A proline sits at the turn between two strands of this target, in a short loop flanked by a tyrosine and an arginine. The target is a bulb-type lectin domain-containing protein from an unclassified Streptomyces, and the binder was a 119-residue nanobody, numbered here sequentially along its chain.

Target sequence: MLGVGEYLTSPSGRNTLIMQTDGNLVAYVPGRPVWASGTNIAGTVLWMQNDGNLVLVAPGNRPIWATGTSGSGAYLQMQNDANVVVYRNGVPRWASNTAGR

Starting nanobody: EVQLVESGGGVVQPGGSLRLSCAASGSVDILLYMAWYRQAPGKQRELVALITSEGLTESADSVKGRFTISRVNAKDTVYLQMNSLRPEDTALYYCYMFGIDYGLAVDYWGQGTLVTVSS

The predicted pose of the binder on its target:
Amino acid sequence: MLGVGEYLTSPSGRNTLIMQTDGNLVAYVPGRPVWASGTNIAGTVLWMQNDGNLVLVAPGNRPIWATGTSGSGAYLQMQNDANVVVYRNGVPRWASNTAGR
Amino acid sequence: EVQLVESGGGVVQPGGSLRLSCAASGSVDILLYMAWYRQAPGKQRELVALITSEGLTESADSVKGRFTISRVNAKDTVYLQMNSLRPEDTALYYCYMFGIDYGLAVDYWGQGTLVTVSS
């Protein structure tokens, strides 16, 4: 779970995925954003659910965005190449498609 | 609010050295990294070097082995040591800070310091 205002960094520290207070989930490279969920409900948090779905949940337990991924053991990675990826068993299941940005 | 003030720019011969400084006034809730960018006339601004709050560093391939970024945590001061300078290093050098205030990404730019490498 990534709570309000919490973030992940890529292993080098250059790229950042932020669950912002305005409800937007945004990936940044040095100097600029490269991807956003486009969500805008304050208090929204991010869950990597046990069923393999990556979901943005607004206050009141209301899902407002999801990857639609499935399969237990899925995990989210903010990568050095600027891609945001949901993996399962080392295989990408969803990506922001921002590699090389 | 943060203000970034660069210093240390000037004119130097090829092969020479300069040390740029960037002083921050103010702070962010969470500092993620500070960096140096440069912009030569007619070119796009490019990342030169970056140092994270945890001390990890990264440099552009064009300056690796010649430029070193470092940081003094007590003053939020960042340095760029530039050695073996070449004419293509001529540019306006900008200090940059990236962080989080009130759970939102924030960034700040300095006004820049000019480095000219010429014979």

All the structures, and every verdict on whether binding rose, fell or held, were computed rather than measured. Each round made substitutions in the working design, the best nanobody up to that point.

## Round 1: D107→E

D107, in the binder's CDR3, only grazed the target's G31. With D107→E in place, the binder was predicted to bind more loosely. The longer glutamate brushed the target's Y28, G31 and R32 without a firm contact, so its extra reach apparently bought nothing in this setting. The starting design stayed.

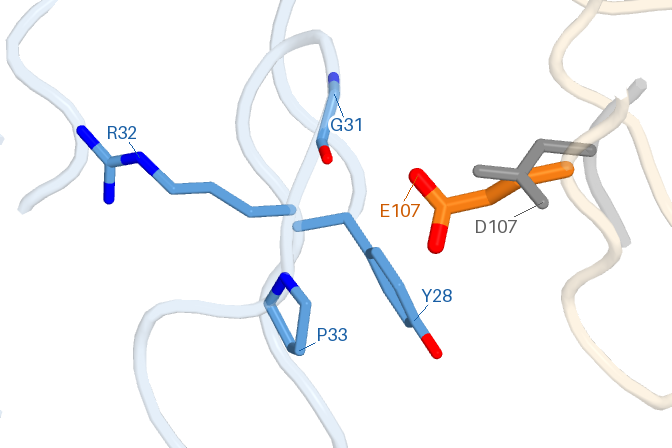
D107→E beside target Y28, G31, R32 and P33, with the old side chain gray, the new one orange and the target's residues blue. Throughout, dashed lines are the polar contacts of just the one model drawn; the description keeps to bonds found in a majority of the models.

## Round 2: L32→G and G103→L

L32 in CDR1 rested against the target's Y7 and T16, while G103 in CDR3 made a backbone-to-backbone hydrogen bond with the target's T21. The predicted consequence was greatly weakened binding. The variant could not be placed reliably and was dropped. Removing a hydrophobic contact or crowding a close backbone pairing could each have been responsible.

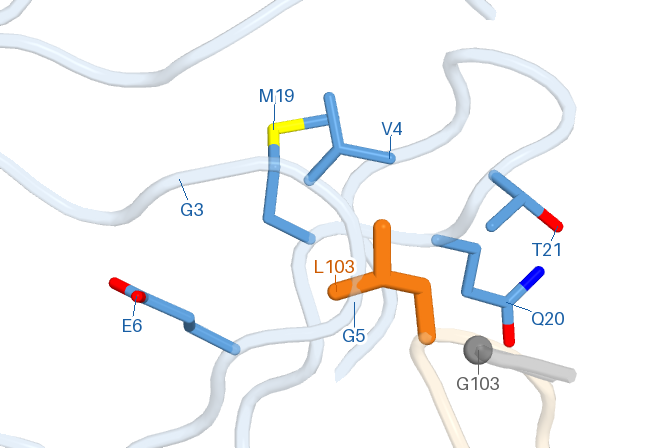
G103→L laid onto the earlier design's pose, near target V4, G5, Q20 and T21.

## Round 3: I30→M and F98→Q

I30 in CDR1 leaned on the target's Y7, and F98 in CDR3 on its Y28. Following these substitutions, the binder was expected to bind far less tightly, and no trustworthy pose emerged. Trading an aromatic ring for a polar amide plausibly cost packing, though the methionine may have contributed. Neither was kept.

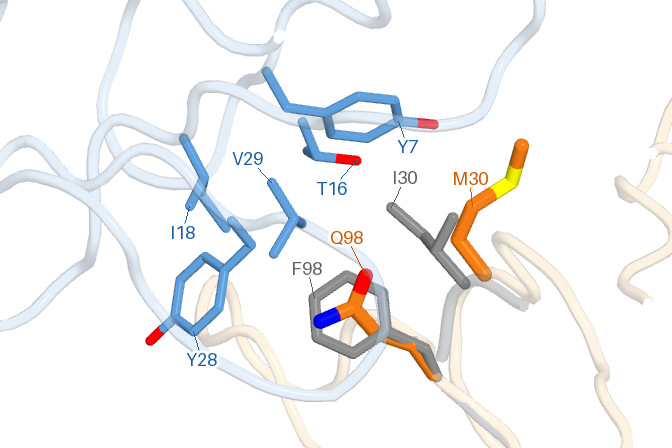
F98→Q and I30→M with target Y7, T16, I18 and Y28.

## Round 4: L32→W

This time L32, the partner of the target's Y7 and T16, changed alone. L32→W was a strongly affinity-reducing change in the prediction, leaving the complex uncertain. Tryptophan was probably too bulky for the space, so leucine remained.

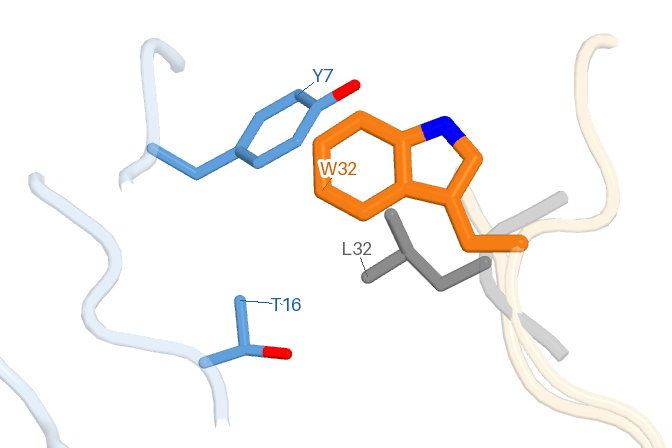
L32→W laid onto the earlier design's pose, beside target Y7 and T16.

## Round 5: L32→F and Y33→W

L32 lay against the target's Y7 and T16, and its CDR1 neighbor Y33 against the target's P30. The pair looked likely to make the binder much less potent at binding, and was discarded. There was no dependable pose to inspect, but two enlarged side chains in a row may have held CDR1 off the surface.

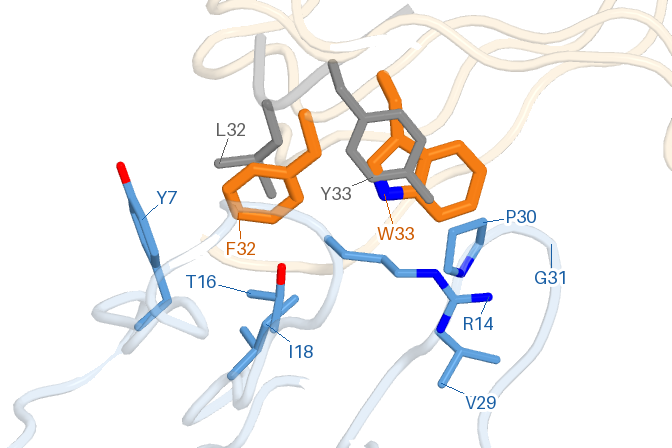
L32→F and Y33→W with target Y7, R14, T16 and P30.

## Round 6: I30→R and L104→K

I30 touched the target's Y7, and L104 in CDR3 lay across its Q20 and D22. We'd expect this variant to bind far more weakly than the working design, which stood. Lysine might seem a natural partner for the target's D22, but the model found no convincing arrangement. Replacing two hydrophobic contacts with charges may have been too costly.

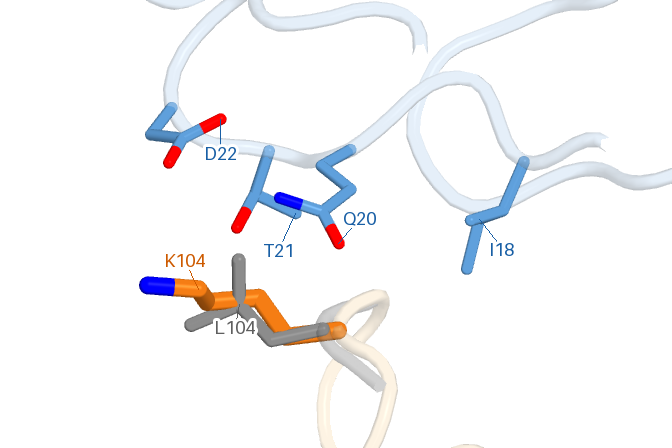
L104→K near target I18, Q20, T21 and D22.

## Round 7: G103→L and L104→K

G103 paired with the backbone of the target's T21, and L104 covered the adjoining Q20 and D22. With both replaced, modelled binding was much looser and the pose unresolved. Each substitution had now appeared in two unsuccessful pairs but never alone, so neither could be singled out. Both were set aside.

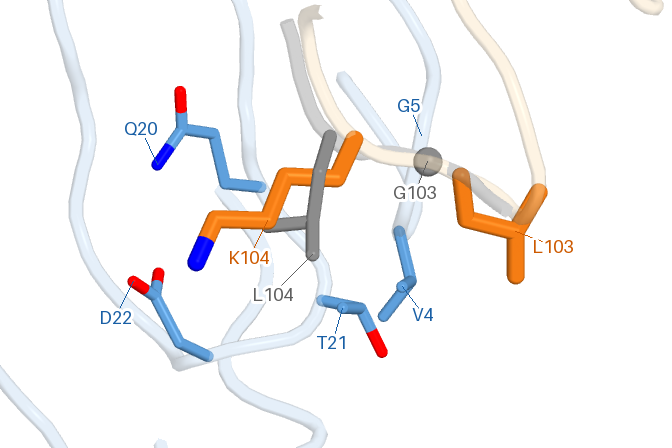
G103→L and L104→K with target V4, G5, Q20, T21 and D22.

## Round 8: Y96→R

Y96, at the base of CDR3, sat against the target's G31. The computed consequence was sharply weakened binding, with no reliable placement. A flat ring suits the exposed backbone of a glycine, whereas arginine probably packed less well and brought positive charge near the target's R32. Tyrosine stayed.

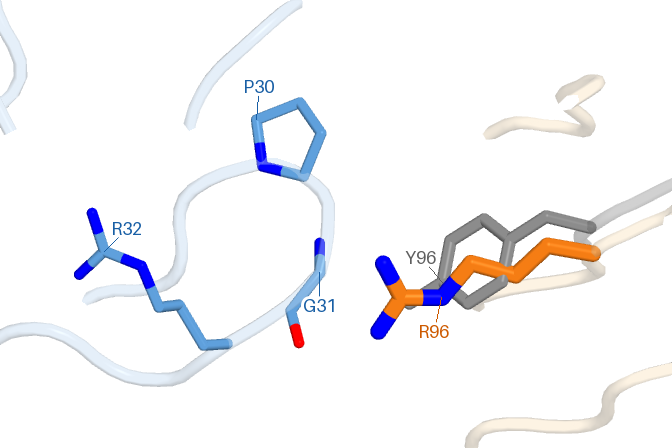
Y96→R beside target P30, G31 and R32.

## Round 9: F98→G and L104→W

F98 met the target's Y28, and L104 its Q20 and D22. After both substitutions, the binder was predicted to hold on far less tightly, and its position was uncertain. Glycine may have left a hollow where the ring had been, or tryptophan may have crowded the other site. The pair was rejected.

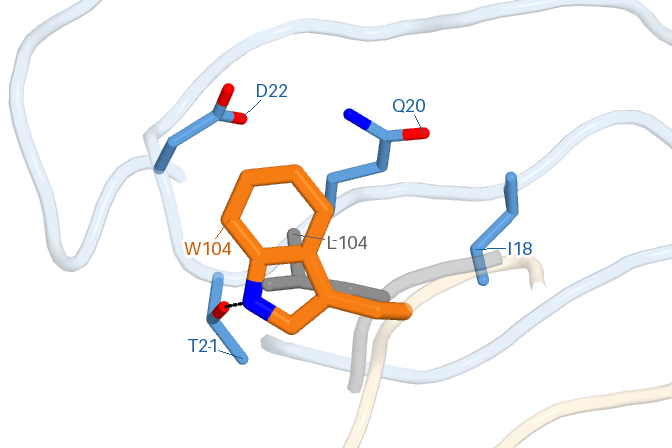
L104→W near target I18, Q20, T21 and D22.

## Round 10: Y33→I

Y33 in CDR1 lay against the target's P30. Y33→I was a strongly affinity-enhancing change in the prediction, and it entered the working design.

The isoleucine nestled against the target's R14 instead, and the effects spread. The binder's Y96 reached the target's P30, F98 reached T16, and the backbone of A105 hydrogen-bonded to Q20. Meanwhile, framework residue Y37 lost its hydrogen bond to the target's G31, and L47 left P30. The smaller side chain seems to have let the nanobody settle differently, bringing CDR3 into closer contact.

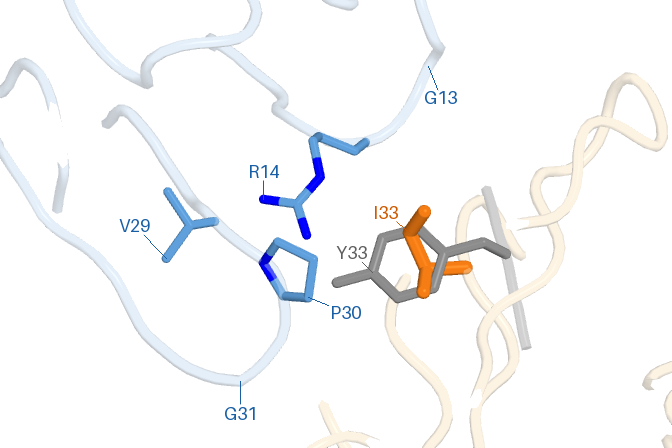
Y33→I among target G13, R14, V29, P30 and G31.

## Round 11: F98→I

F98 now touched both T16 and Y28 on the target. Modelling suggested that F98→I would render the binder far less potent, with no credible pose. Isoleucine is hydrophobic too, so the ring's flat shape and reach probably mattered. Phenylalanine was retained.

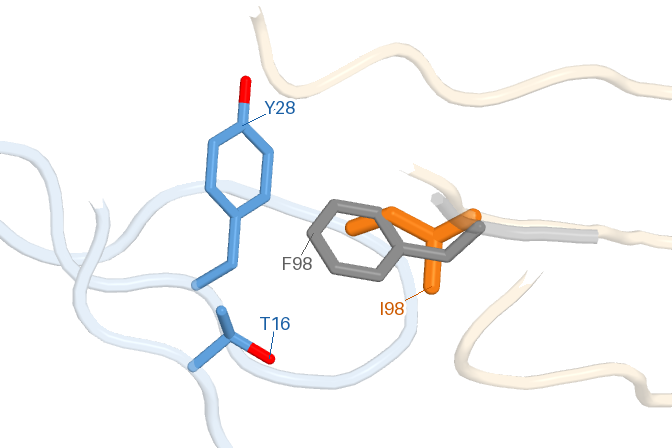
F98→I beside target T16 and Y28.

## Round 12: F98→M and G103→E

F98 spanned the target's T16 and Y28, while G103 bonded to the backbone of its T21. For this variant, we'd expect weaker binding than the working design's, so it was not kept.

Methionine held on to the target's Y28 but lost T16, a plausible cause that the pairing left unproven. Glutamate preserved the backbone bond and touched the target's V4, G5 and T21. The binder's L104 also gained contact with T21, while Y102 lost its backbone hydrogen bond to it.

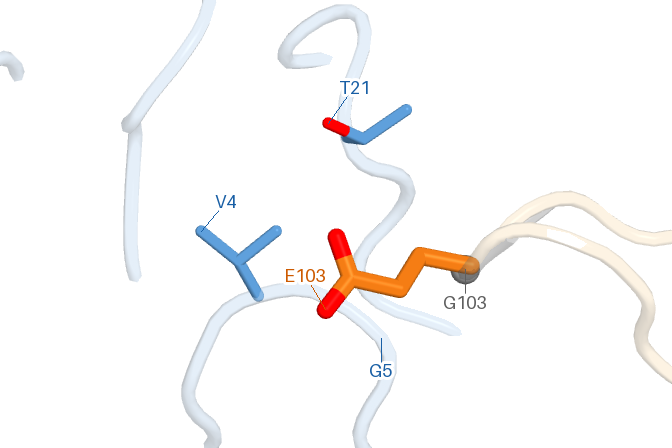
G103→E with target V4, G5 and T21.

## Round 13: G103→A

G103, backbone partner of the target's T21, changed alone. With alanine there, the binder was predicted to bind about as before. The backbone bond survived, and the methyl group touched the target's V4 and T21. The binder's L104 gained contact with T21 and A105 with I18, but Y102 again lost its bond to T21. Gains and losses apparently cancelled, and glycine stayed.

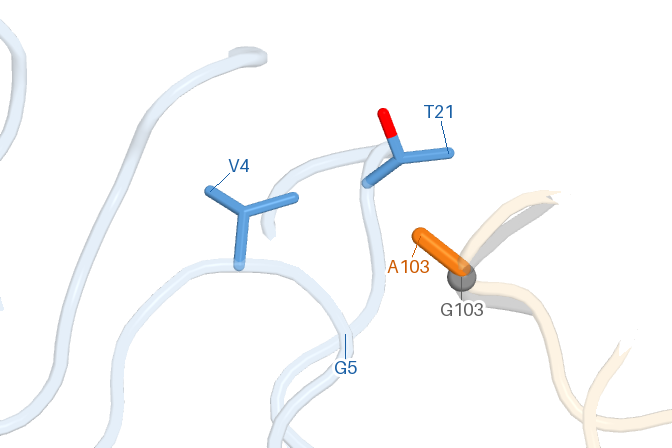
G103→A with target V4, G5 and T21.

## Round 14: L50→I and L56→T

In CDR2, L50 rested on the target's P30 and L56 on its S12. The modelled consequence was roughly preserved binding. Isoleucine kept P30 and added the target's R14, threonine only skimmed S12, and the binder's E58 stopped packing against R14. This looked like an even trade, and neither substitution was carried forward.

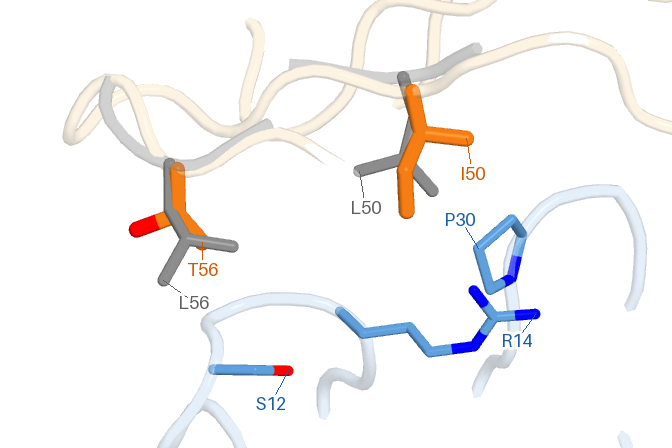
L50→I and L56→T with target S12, R14 and P30.

## Round 15: D107→E

D107 still made only glancing contact with the target's G31. Following D107→E, the binder was now expected to bind more tightly, and the substitution was adopted.

The glutamate lay against the target's Y28 and hydrogen-bonded to the backbone of its R32. The only sequence difference from round 1 was the binder's I33, which had presumably shifted the fit enough for the longer side chain to reach these partners.

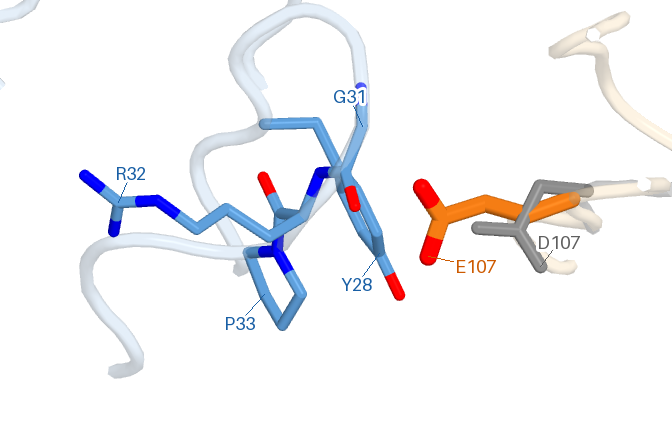
D107→E beside target Y28, G31, R32 and P33.

## Round 16: L56→V and A105→G

L56 touched the target's S12, while A105 in CDR3 leaned on its Y28 and made a backbone hydrogen bond to Q20. Together the substitutions were affinity-enhancing in the prediction, and both joined the working design.

Valine scarcely reached S12, but the glycine's backbone bonded to both Q20 and Y28. Losing the methyl group may have let the loop approach more closely, although neither substitution was tried alone.

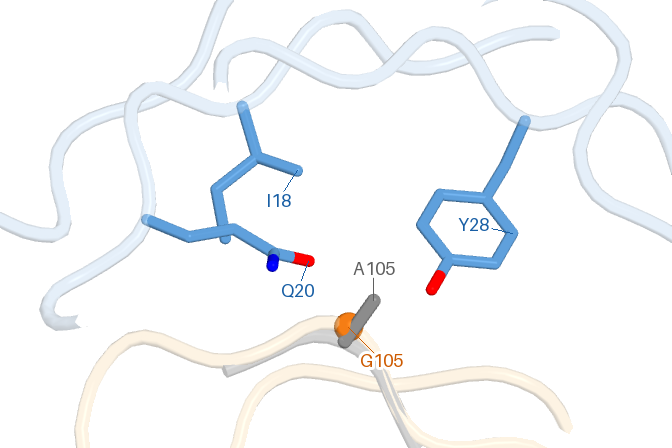
A105→G with target I18, Q20 and Y28.

## Round 17: G103→T and L104→R

G103 paired with the target's T21, and L104 covered its Q20 and D22. The predictions suggested a far less potent binder, so the pair was dropped.

Threonine kept the backbone bond and packed against T21, while the binder's Y102 lost its bond there. Arginine only brushed the target's I18, Q20 and D22, forming no salt bridge. Since the Y102 bond was also lost in the neutral alanine variant, the missing leucine packing is a likelier explanation, though threonine's branching may have mattered too.

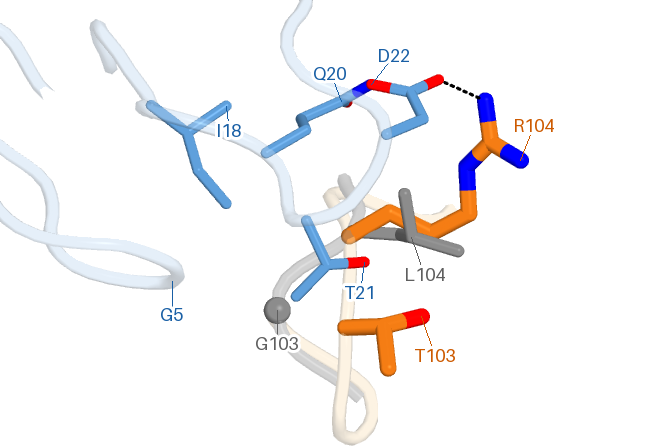
G103→T and L104→R with target G5, I18, Q20, T21 and D22.

## What the target wants

The best design overall came from round 16 and carried Y33→I, L56→V, A105→G and D107→E. It had a confidently modelled interface and was predicted to bind far better than the start.

Final nanobody: EVQLVESGGGVVQPGGSLRLSCAASGSVDILLIMAWYRQAPGKQRELVALITSEGVTESADSVKGRFTISRVNAKDTVYLQMNSLRPEDTALYYCYMFGIDYGLGVEYWGQGTLVTVSS

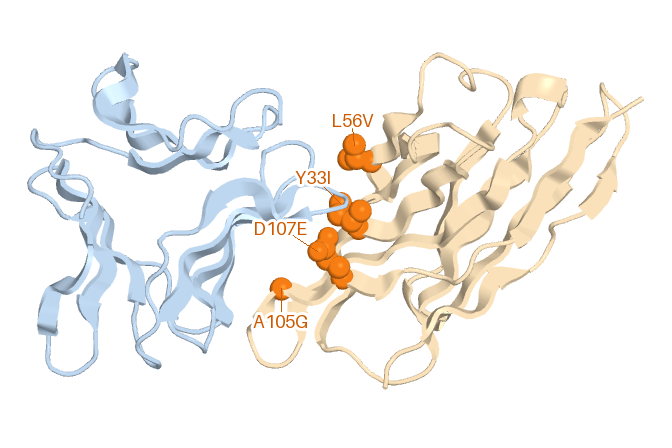
The whole final complex, with the target pale blue, the binder pale orange and the side chains that differ from the start as orange spheres.

The predictions favor hydrophobic side chains of the right size across the target's strands: binder L32 against Y7, I100 against Y7 and I18, and F98 against T16 and Y28. Around the target's P30 and G31, they favor the ring of Y96, supported by L50 and by hydrogen bonds from Y37. The target's R14 takes a compact isoleucine at binder position 33 and a salt bridge from E58.

Along the target's Q20, T21 and Y28, the favored CDR3 offers backbone hydrogen bonds from positions 102, 103 and 105, with glycine or alanine at 103, leucine at 104 and glycine at 105. Glutamate at 107 helps predicted binding by reaching the target's Y28 and R32, but did so only once I33 was present.

The predictions argue against tryptophan at binder position 32, arginine at 96 and giving up the ring at 98. Positive charge at 104 also looks unpromising despite the target's nearby D22, though it was only tried alongside other substitutions.